Designing a minibinder against a DUF1874 domain-containing protein

The target is a DUF1874 domain-containing protein with the sequence MKYLLNSAVITTPGVYEYRLITPKQAREWYSNDVISTIGYEETASALSLLLGHPVAVNRITIKMNRGDEALVFRLVLPPGSPRIDPKDKGQIMQHVNAGHWELGLLRKIGE

The starting binder has 69 residues: NKKKKKIKIIFYFPDEIFYLEIEFEIDEDIDVEIDDIKVYDKNGKLLSETKDVDDAFNEIEKYREKLNQ

Predicted starting complex, target first:
Amino acid sequence: MKYLLNSAVITTPGVYEYRLITPKQAREWYSNDVISTIGYEETASALSLLLGHPVAVNRITIKMNRGDEALVFRLVLPPGSPRIDPKDKGQIMQHVNAGHWELGLLRKIGE
Amino acid sequence: NKKKKKIKIIFYFPDEIFYLEIEFEIDEDIDVEIDDIKVYDKNGKLLSETKDVDDAFNEIEKYREKLNQ
């Protein structure tokens, strides 16, 4: 299975492989069978822009099995930046446009 | 009863590998409490320790930037 994740929702024990990827690589990885687990509209909007596809809000808990993959979006703020309210779309989009984020590909490789 | 569970994440960078171990407790409730997150280099040297997932990822990013200098 393929997922969109916030890293804070990884609750399935196991061994995972993680690598940074570019937006181009994320768009190549993305497919219609990807399941969103993104919990906020603002985060989903940011991902939609980066992927070039609509991302749905879907507040679910998932269990990743070996071979499952996830695209992980993280904001990476400059040092000294104030905390962002994840519901404040304006602040989130400002950081997205400024490149203050990373994309990672997470794969469960062991139990 | 609380059960301790572990997630290990292997970070792949050009020519470098880092490890993130998350130890957390899960009761049969829906709540998850992270007890400890340890960041290691490729040789198993402990680099940092935190209870916040974003702090652990940020520590790895700081180390990655240092290697690129």
């Amino acid at each position: 299975m393929k997922y969109l994740l916030n890293s804070a929702v990884i609750t399935t024990p196991g061994v995972y492989e993680y690598r940074l990827i570019t937006p181009k690589q994320a768009r190549e990885w993305y497919s219609n069978d990807v399941i969103s687990t993104i919990g906020y509209e603002e985060t989903a909007s940011a991902l939609s822009l980066l992927l070039g596809h609509p991302v749905a809000v879907n507040r679910i808990t998932i269990k990743m099995n070996r071979g499952d993959e996830a695209l992980v979006f993280r904001l990476v703020l400059p040092p000294g930046s104030p905390r962002i309210d994840p519901k404040d779309k304006g602040q989130i989009m400002q950081h997205v446009n400024a490149g203050h984020w990373e994309l990672g590909l997470l794969r469960k490789i062991g139990e | 009863n609380k059960k301790k569970k572990k997630i290990k994440i292997i970070f792949y960078f050009p020519d470098e590998i880092f490890y993130l171990e998350i130890e957390f407790e899960i009761d049969e409730d829906i709540d998850v409490e992270i007890d400890d997150i340890k960041v290691y280099d490729k040789n198993g040297k402990l680099l940092s320790e935190t209870k916040d997932v974003d702090d652990a990822f940020n520590e790895i990013e700081k180390y990655r930037e240092k290697l690129n200098q």

The binder's first strand runs along a target strand, with backbone hydrogen bonds from binder Lys6, Lys8, Ile10 and Tyr12 to target Gly14, Tyr16 and Tyr18. Binder Ile7, Phe24 and Val32 rest against the adjoining target loop around Thr11. From the binder's helix, Phe57 leans on target Tyr18 and Arg74, Asp54 and Asn58 make polar contacts with Arg74, and Glu61 sits near target Glu102.

Every structure and outcome here comes from a model's prediction of the interface, with nothing measured in a laboratory. Each round alters the best binder so far, called the incumbent, and its changes are discarded unless the variant takes that place.

Round 1. F11Y/F57A/N58K is predicted to destabilize the complex. Binder Tyr11 still meets target Tyr18, but Ala57 loses the phenyl ring's contacts with target Tyr18 and Arg74. Lys58 gives up the hydrogen bond to Arg74, which shares its positive charge, and the binder moves. The helix's lost contacts are a plausible cause, though the changes are not tested separately.

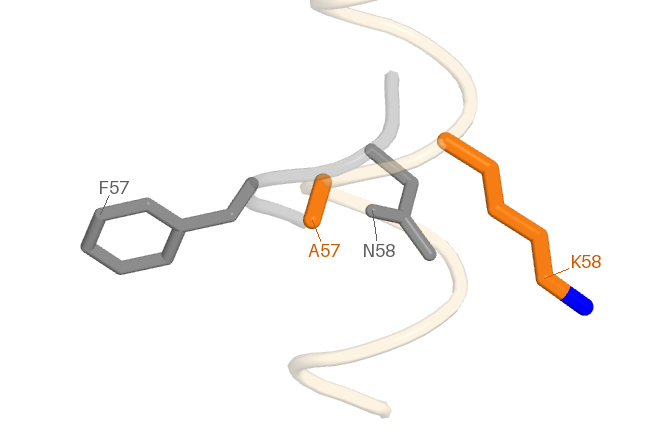
F57A and N58K, with the old binder laid onto the new pose, old side chains gray and new ones orange; target residues, blue in the close-ups, are too distant to be drawn here. In every panel, a dashed line is a polar contact in that particular model; the text counts only contacts that most of the models share.

Round 2. With K8H/V53Q/N58Y, predicted affinity is much lower. Binder Lys8 lies against target Val15, Val53 grazes target Ser7, and Asn58 bonds to target Arg74. The variant cannot be placed reliably, so the fate of these contacts is unknown.

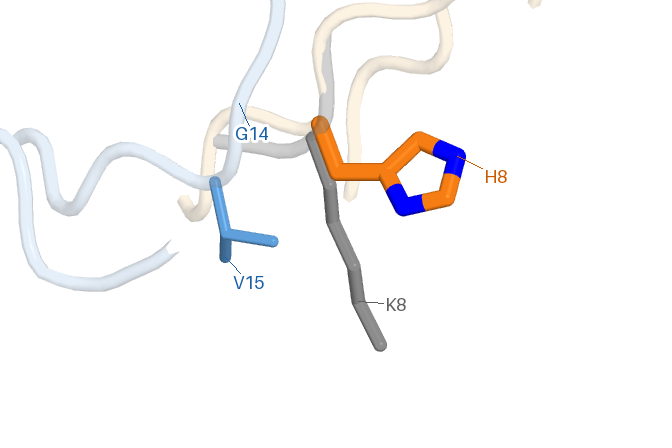
K8H with target Gly14 and Val15.

Round 3. K8H/F11I/F57H is predicted to be very harmful. Both binder phenylalanines that touch target Tyr18 are replaced, and the model finds no dependable arrangement. Lost aromatic packing could be responsible, as could K8H, which this variant shares with round 2.

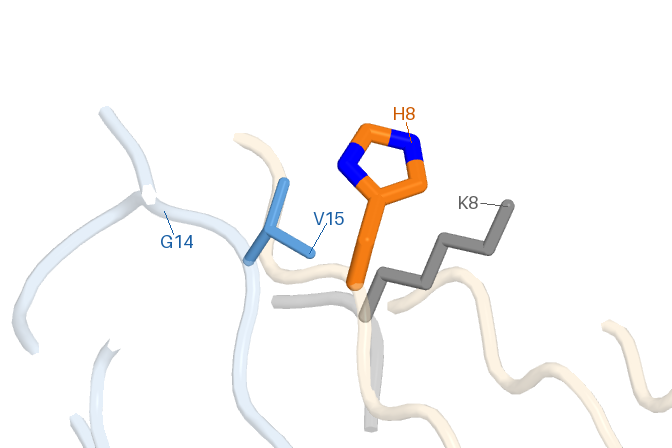
K8H beside target Gly14 and Val15.

Round 4. I7V/F24I/D54T lowers predicted affinity. It shrinks binder side chains that touch target Thr11 and removes the charge with which binder Asp54 pairs with target Arg74. Either loss might matter, but the variant's position is too uncertain to tell.

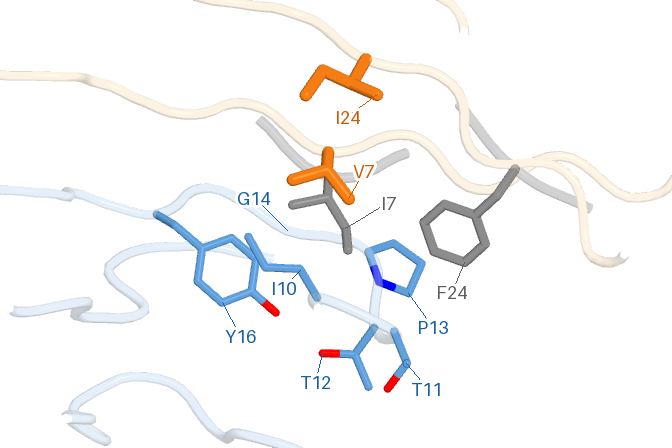
I7V and F24I with target Ile10 through Gly14 and Tyr16.

Round 5. I10V is predicted to stabilize the complex greatly, and the variant becomes the incumbent. Removing one carbon changes the strand register, meaning which residues face each other. Binder Ile10 bonded to the backbone of target Tyr16 and Tyr18, whereas Val10 bonds to Gly14 and Tyr16, as binder Lys8 did before. Binder Ile9 now reaches target Ile10 and Pro13. The gain probably reflects this realignment more than any single valine contact.

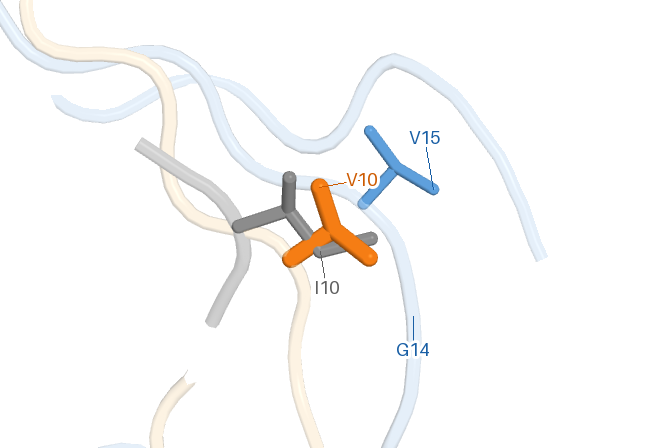
I10V with target Gly14 and Val15, the old binder laid onto the new pose.

Round 6. K8R is predicted to destabilize the complex severely. In the new register, binder Lys8 only brushes target Pro13 and Gly14, and arginine keeps its charge. Yet the variant has no reliable placement, a result those slight contacts do not explain.

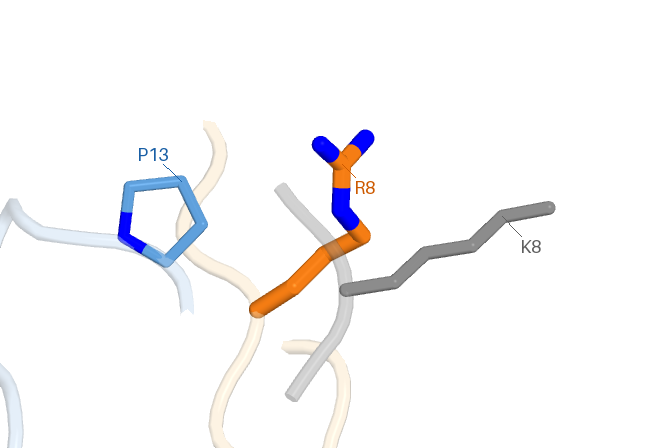
K8R with target Pro13.

Round 7. Predicted affinity falls sharply with I9F/V53W/F57V. Binder Ile9 fits among target Ile10, Pro13 and Tyr16, while binder Val53 and Phe57 touch target Ala8. Larger rings at 9 and 53 may crowd these sites, and valine at 57 offers less surface to target Tyr18 and Arg74. No trustworthy structure is available to check either idea.

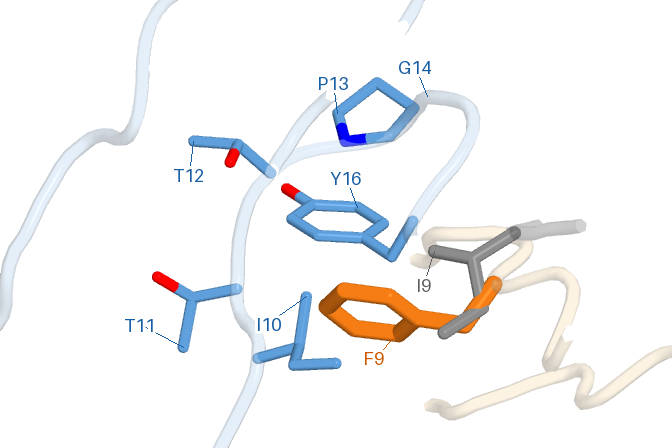
I9F with target Ile10 through Gly14 and Tyr16, the variant laid onto the earlier design's pose.

Round 8. I7Y/F24D/N58E is predicted to be very harmful. Binder Ile7 nestles against the target loop from Ile10 to Pro13, with binder Phe24 alongside at Thr11. A bulky ring and a charge may suit this packing poorly, and the binder also loses the amide that bonds to target Arg74. The variant's placement remains unresolved.

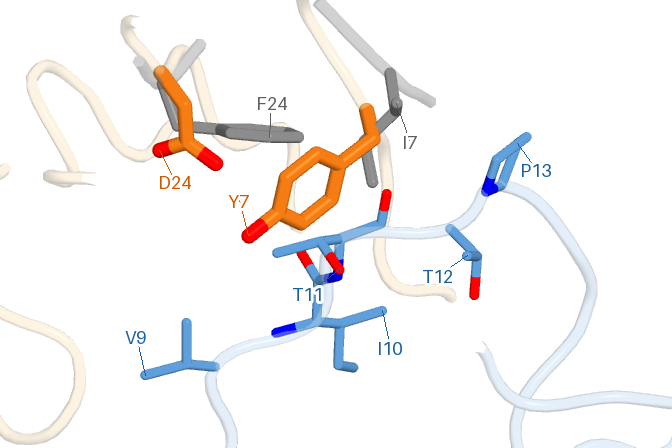
I7Y and F24D with target Val9 through Pro13, the variant laid onto the earlier design's pose.

Round 9. I30G makes predicted affinity much lower. Binder Ile30 only skims target Arg59 and Thr61, but with glycine there, binder Ile9, Phe13 and Val53 lose contact with target Pro13, Leu20 and Ala8, respectively. Glycine is flexible and a poor strand former, so it may loosen the fold that supports the interface.

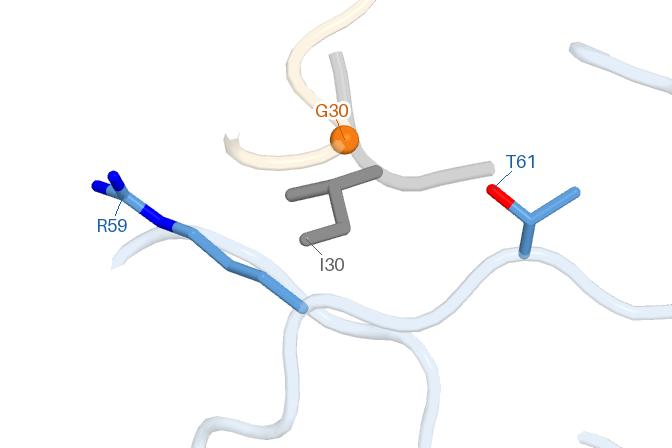
I30G with target Arg59 and Thr61.

Round 10. N58D is predicted to destabilize the complex strongly. Binder Asn58 hydrogen-bonds to target Arg74, and aspartate might be expected to add a salt bridge. Instead, the model cannot settle on a position for the binder. The contacts give no clear reason, but an opposite charge is evidently no guarantee of improvement.

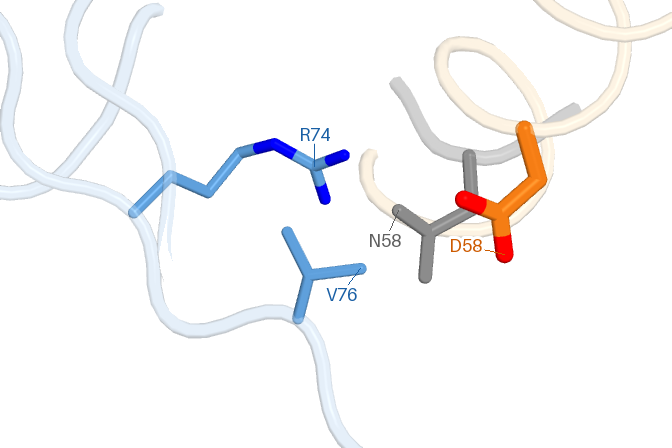
N58D with target Arg74 and Val76.

Round 11. V10W/F11M/I30S is predicted to be harmful. The strand slides back to its starting register, with binder Trp10 bonded to the backbone of target Tyr16 and Tyr18. Binder Met11 keeps contact with Tyr18, Ser30 makes no lasting contact, and Ile9 leaves target Ile10 and Pro13. Losing that packing may contribute.

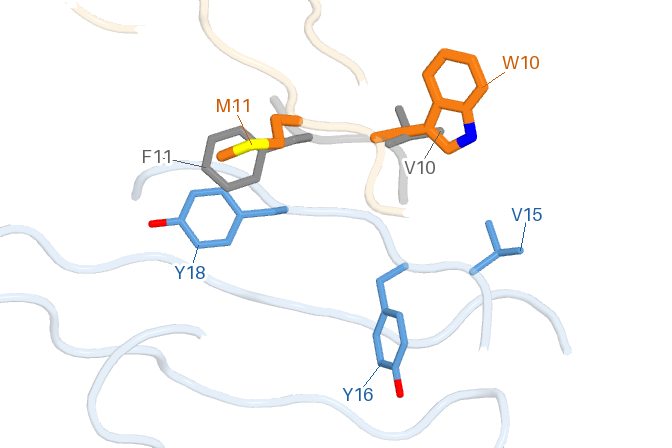
V10W and F11M with target Val15, Tyr16 and Tyr18, the old binder laid onto the new pose.

Round 12. K8R/F11H/F24I is predicted to be helpful, giving a new incumbent. The starting register returns here too, with binder Arg8 bonded to the backbone of target Gly14 and Tyr16 and lying against Val15. Like phenylalanine, binder His11 offers target Tyr18 a flat ring, but it also hydrogen-bonds to that residue's backbone and reaches target Leu20. Binder Ile24 touches target Pro13, whereas Phe24 touched Thr11. No single change can take the credit, and K8R, costly alone in round 6, shows how much context matters.

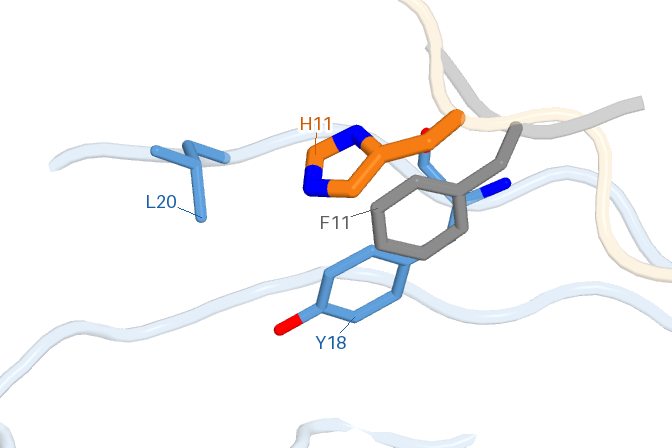
F11H with target Tyr18 and Leu20, the old binder laid onto the new pose.

Round 13. For R8K/V10I/E49R, predicted affinity is far lower. Binder positions 8 and 10, both paired with the target strand, regain their starting residues, while the charge reverses at binder position 49, which has no persistent target contact. The variant cannot be positioned with confidence, and the contacts do not identify the cause.

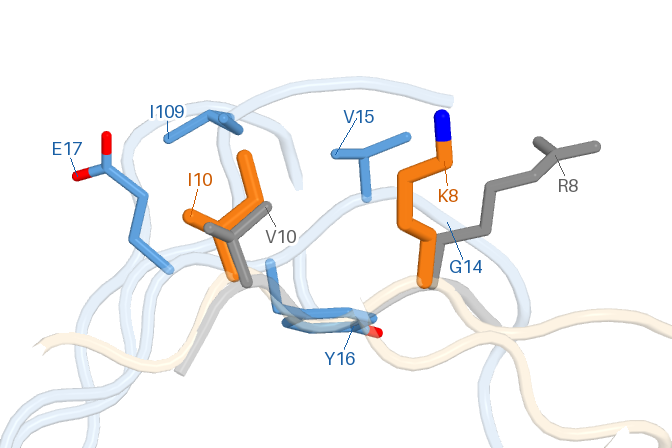
V10I and R8K with target Gly14 through Glu17 and Ile109.

Round 14. I7T/V10K/V32I is predicted to destabilize the complex greatly. Binder Ile7 lies against target Thr12 and Tyr16, and binder Val32 against target Thr11. Threonine makes position 7 more polar, and lysine favors a strand less than valine at position 10. Both are possible costs, but no reliable arrangement emerges.

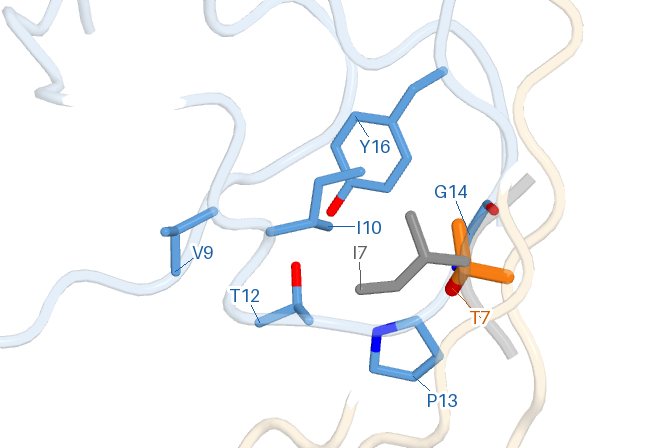
I7T with target Val9, Ile10, Thr12 through Gly14 and Tyr16.

Round 15. V10I/Y12I/E61R raises predicted affinity, and all its changes pass to the new incumbent. Binder Glu61 faced the like charge of target Glu102. Arg61 forms a salt bridge there and touches target Val76, despite also approaching target Arg74. Binder Ile12 keeps the contacts with target Glu17 and Tyr18 and adds Arg19. Binder Ile10 keeps its backbone bonds, while His11 loses its own hydrogen bond. Turning repulsion into attraction is a likely source of the gain, though it is not isolated.

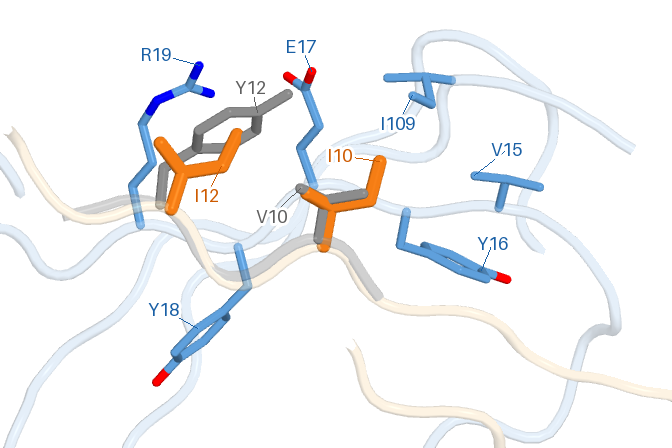
V10I and Y12I with target Val15 through Arg19 and Ile109.

Round 16. R8M/I9V/V53I is predicted to be very harmful. The strand slips by one residue, so binder Val9 takes over Arg8's backbone bonds to target Gly14 and Tyr16. Binder Met8 turns toward target Val9 and Tyr16, and binder position 53 trades target Ala8 for Val9. Because strand side chains alternate faces, such a slip changes which ones point toward the target loop, perhaps unfavorably.

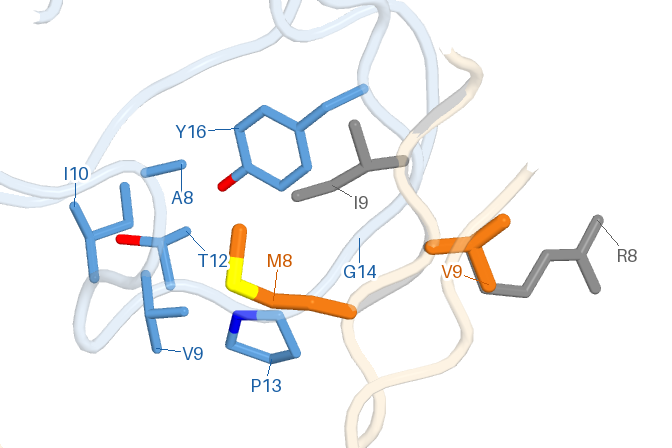
R8M and I9V with target Ala8 through Ile10, Thr12 through Gly14 and Tyr16.

Round 17. H11F/F57H/R61N lowers predicted affinity steeply. Binder Phe11 keeps target Tyr18 but loses Leu20, and binder His57 keeps phenylalanine's neighbors with a more polar ring. The short, neutral Asn61 loses the salt bridge to target Glu102 and the contact with Val76, and binder Asp54 no longer bonds to target Ser7. These losses may add up.

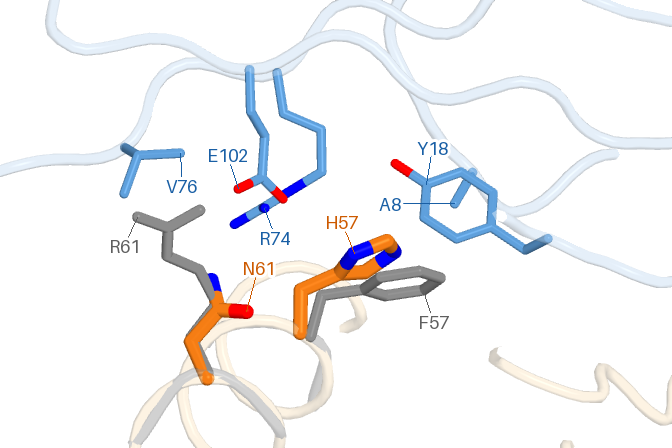
F57H and R61N with target Ala8, Tyr18, Arg74, Val76 and Glu102.

Round 18. R8M/I30V/R61N is predicted to destabilize the complex severely. Binder Met8 again faces target Val9 and Tyr16 as the strand slips, which suggests that R8M, shared with round 16, drives the movement. Binder Asn61 holds target Glu102 by a hydrogen bond in place of a salt bridge, and position 30 stays clear of the target.

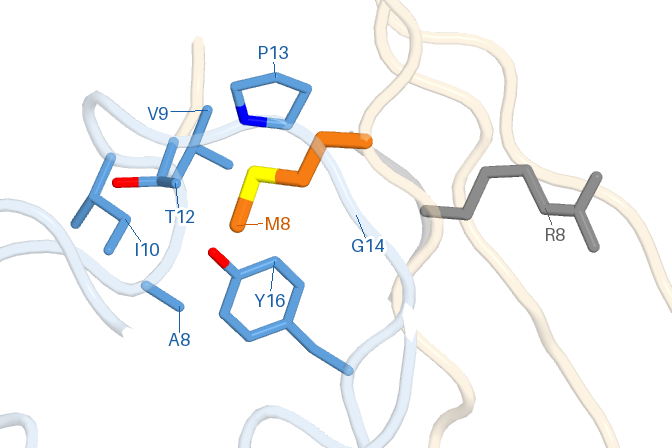
R8M with target Ala8 through Ile10, Thr12 through Gly14 and Tyr16.

The best design is the incumbent from round 15: NKKKKKIRIIHIFPDEIFYLEIEIEIDEDIDVEIDDIKVYDKNGKLLSETKDVDDAFNEIRKYREKLNQ

It differs from the start by K8R/F11H/Y12I/F24I/E61R, with position 10 back at isoleucine. Its interface is modelled with confidence, and its predicted affinity is much higher than the starting binder's.

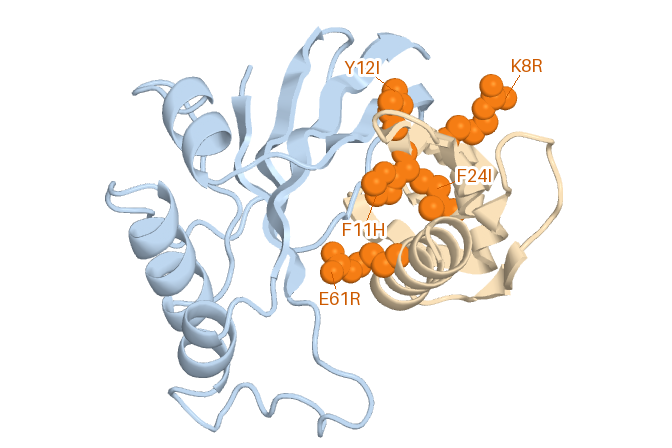
The final complex, target pale blue and binder pale orange, with side chains that differ from the start as orange spheres.

For this target, the predictions favor a binder strand paired with target Gly14, Tyr16 and Tyr18 through binder positions 6, 8, 10 and 12. The best design uses strand-forming isoleucines at 10 and 12, arginine at 8 against target Val15, and rings at 11 and 13 against target Leu20, with His11 also touching Tyr18. Modest aliphatic side chains at binder positions 7, 9, 32 and 53 cover the target loop from Ala8 to Thr12. On the binder's helix, the favored set is Phe57 against target Tyr18 and Arg74, acidic Asp54 and neutral Asn58 bonded to Arg74, and a long positive side chain at 61 for target Glu102.

The predictions argue most directly against binder Gly30 and Asp58, each tested alone. Evidence from combined changes also discourages methionine at 8, asparagine at 61, replacing Phe57, and bulky or polar residues against the target loop. Since even a small substitution can move the strand's register, each preference is best judged together with its neighbors.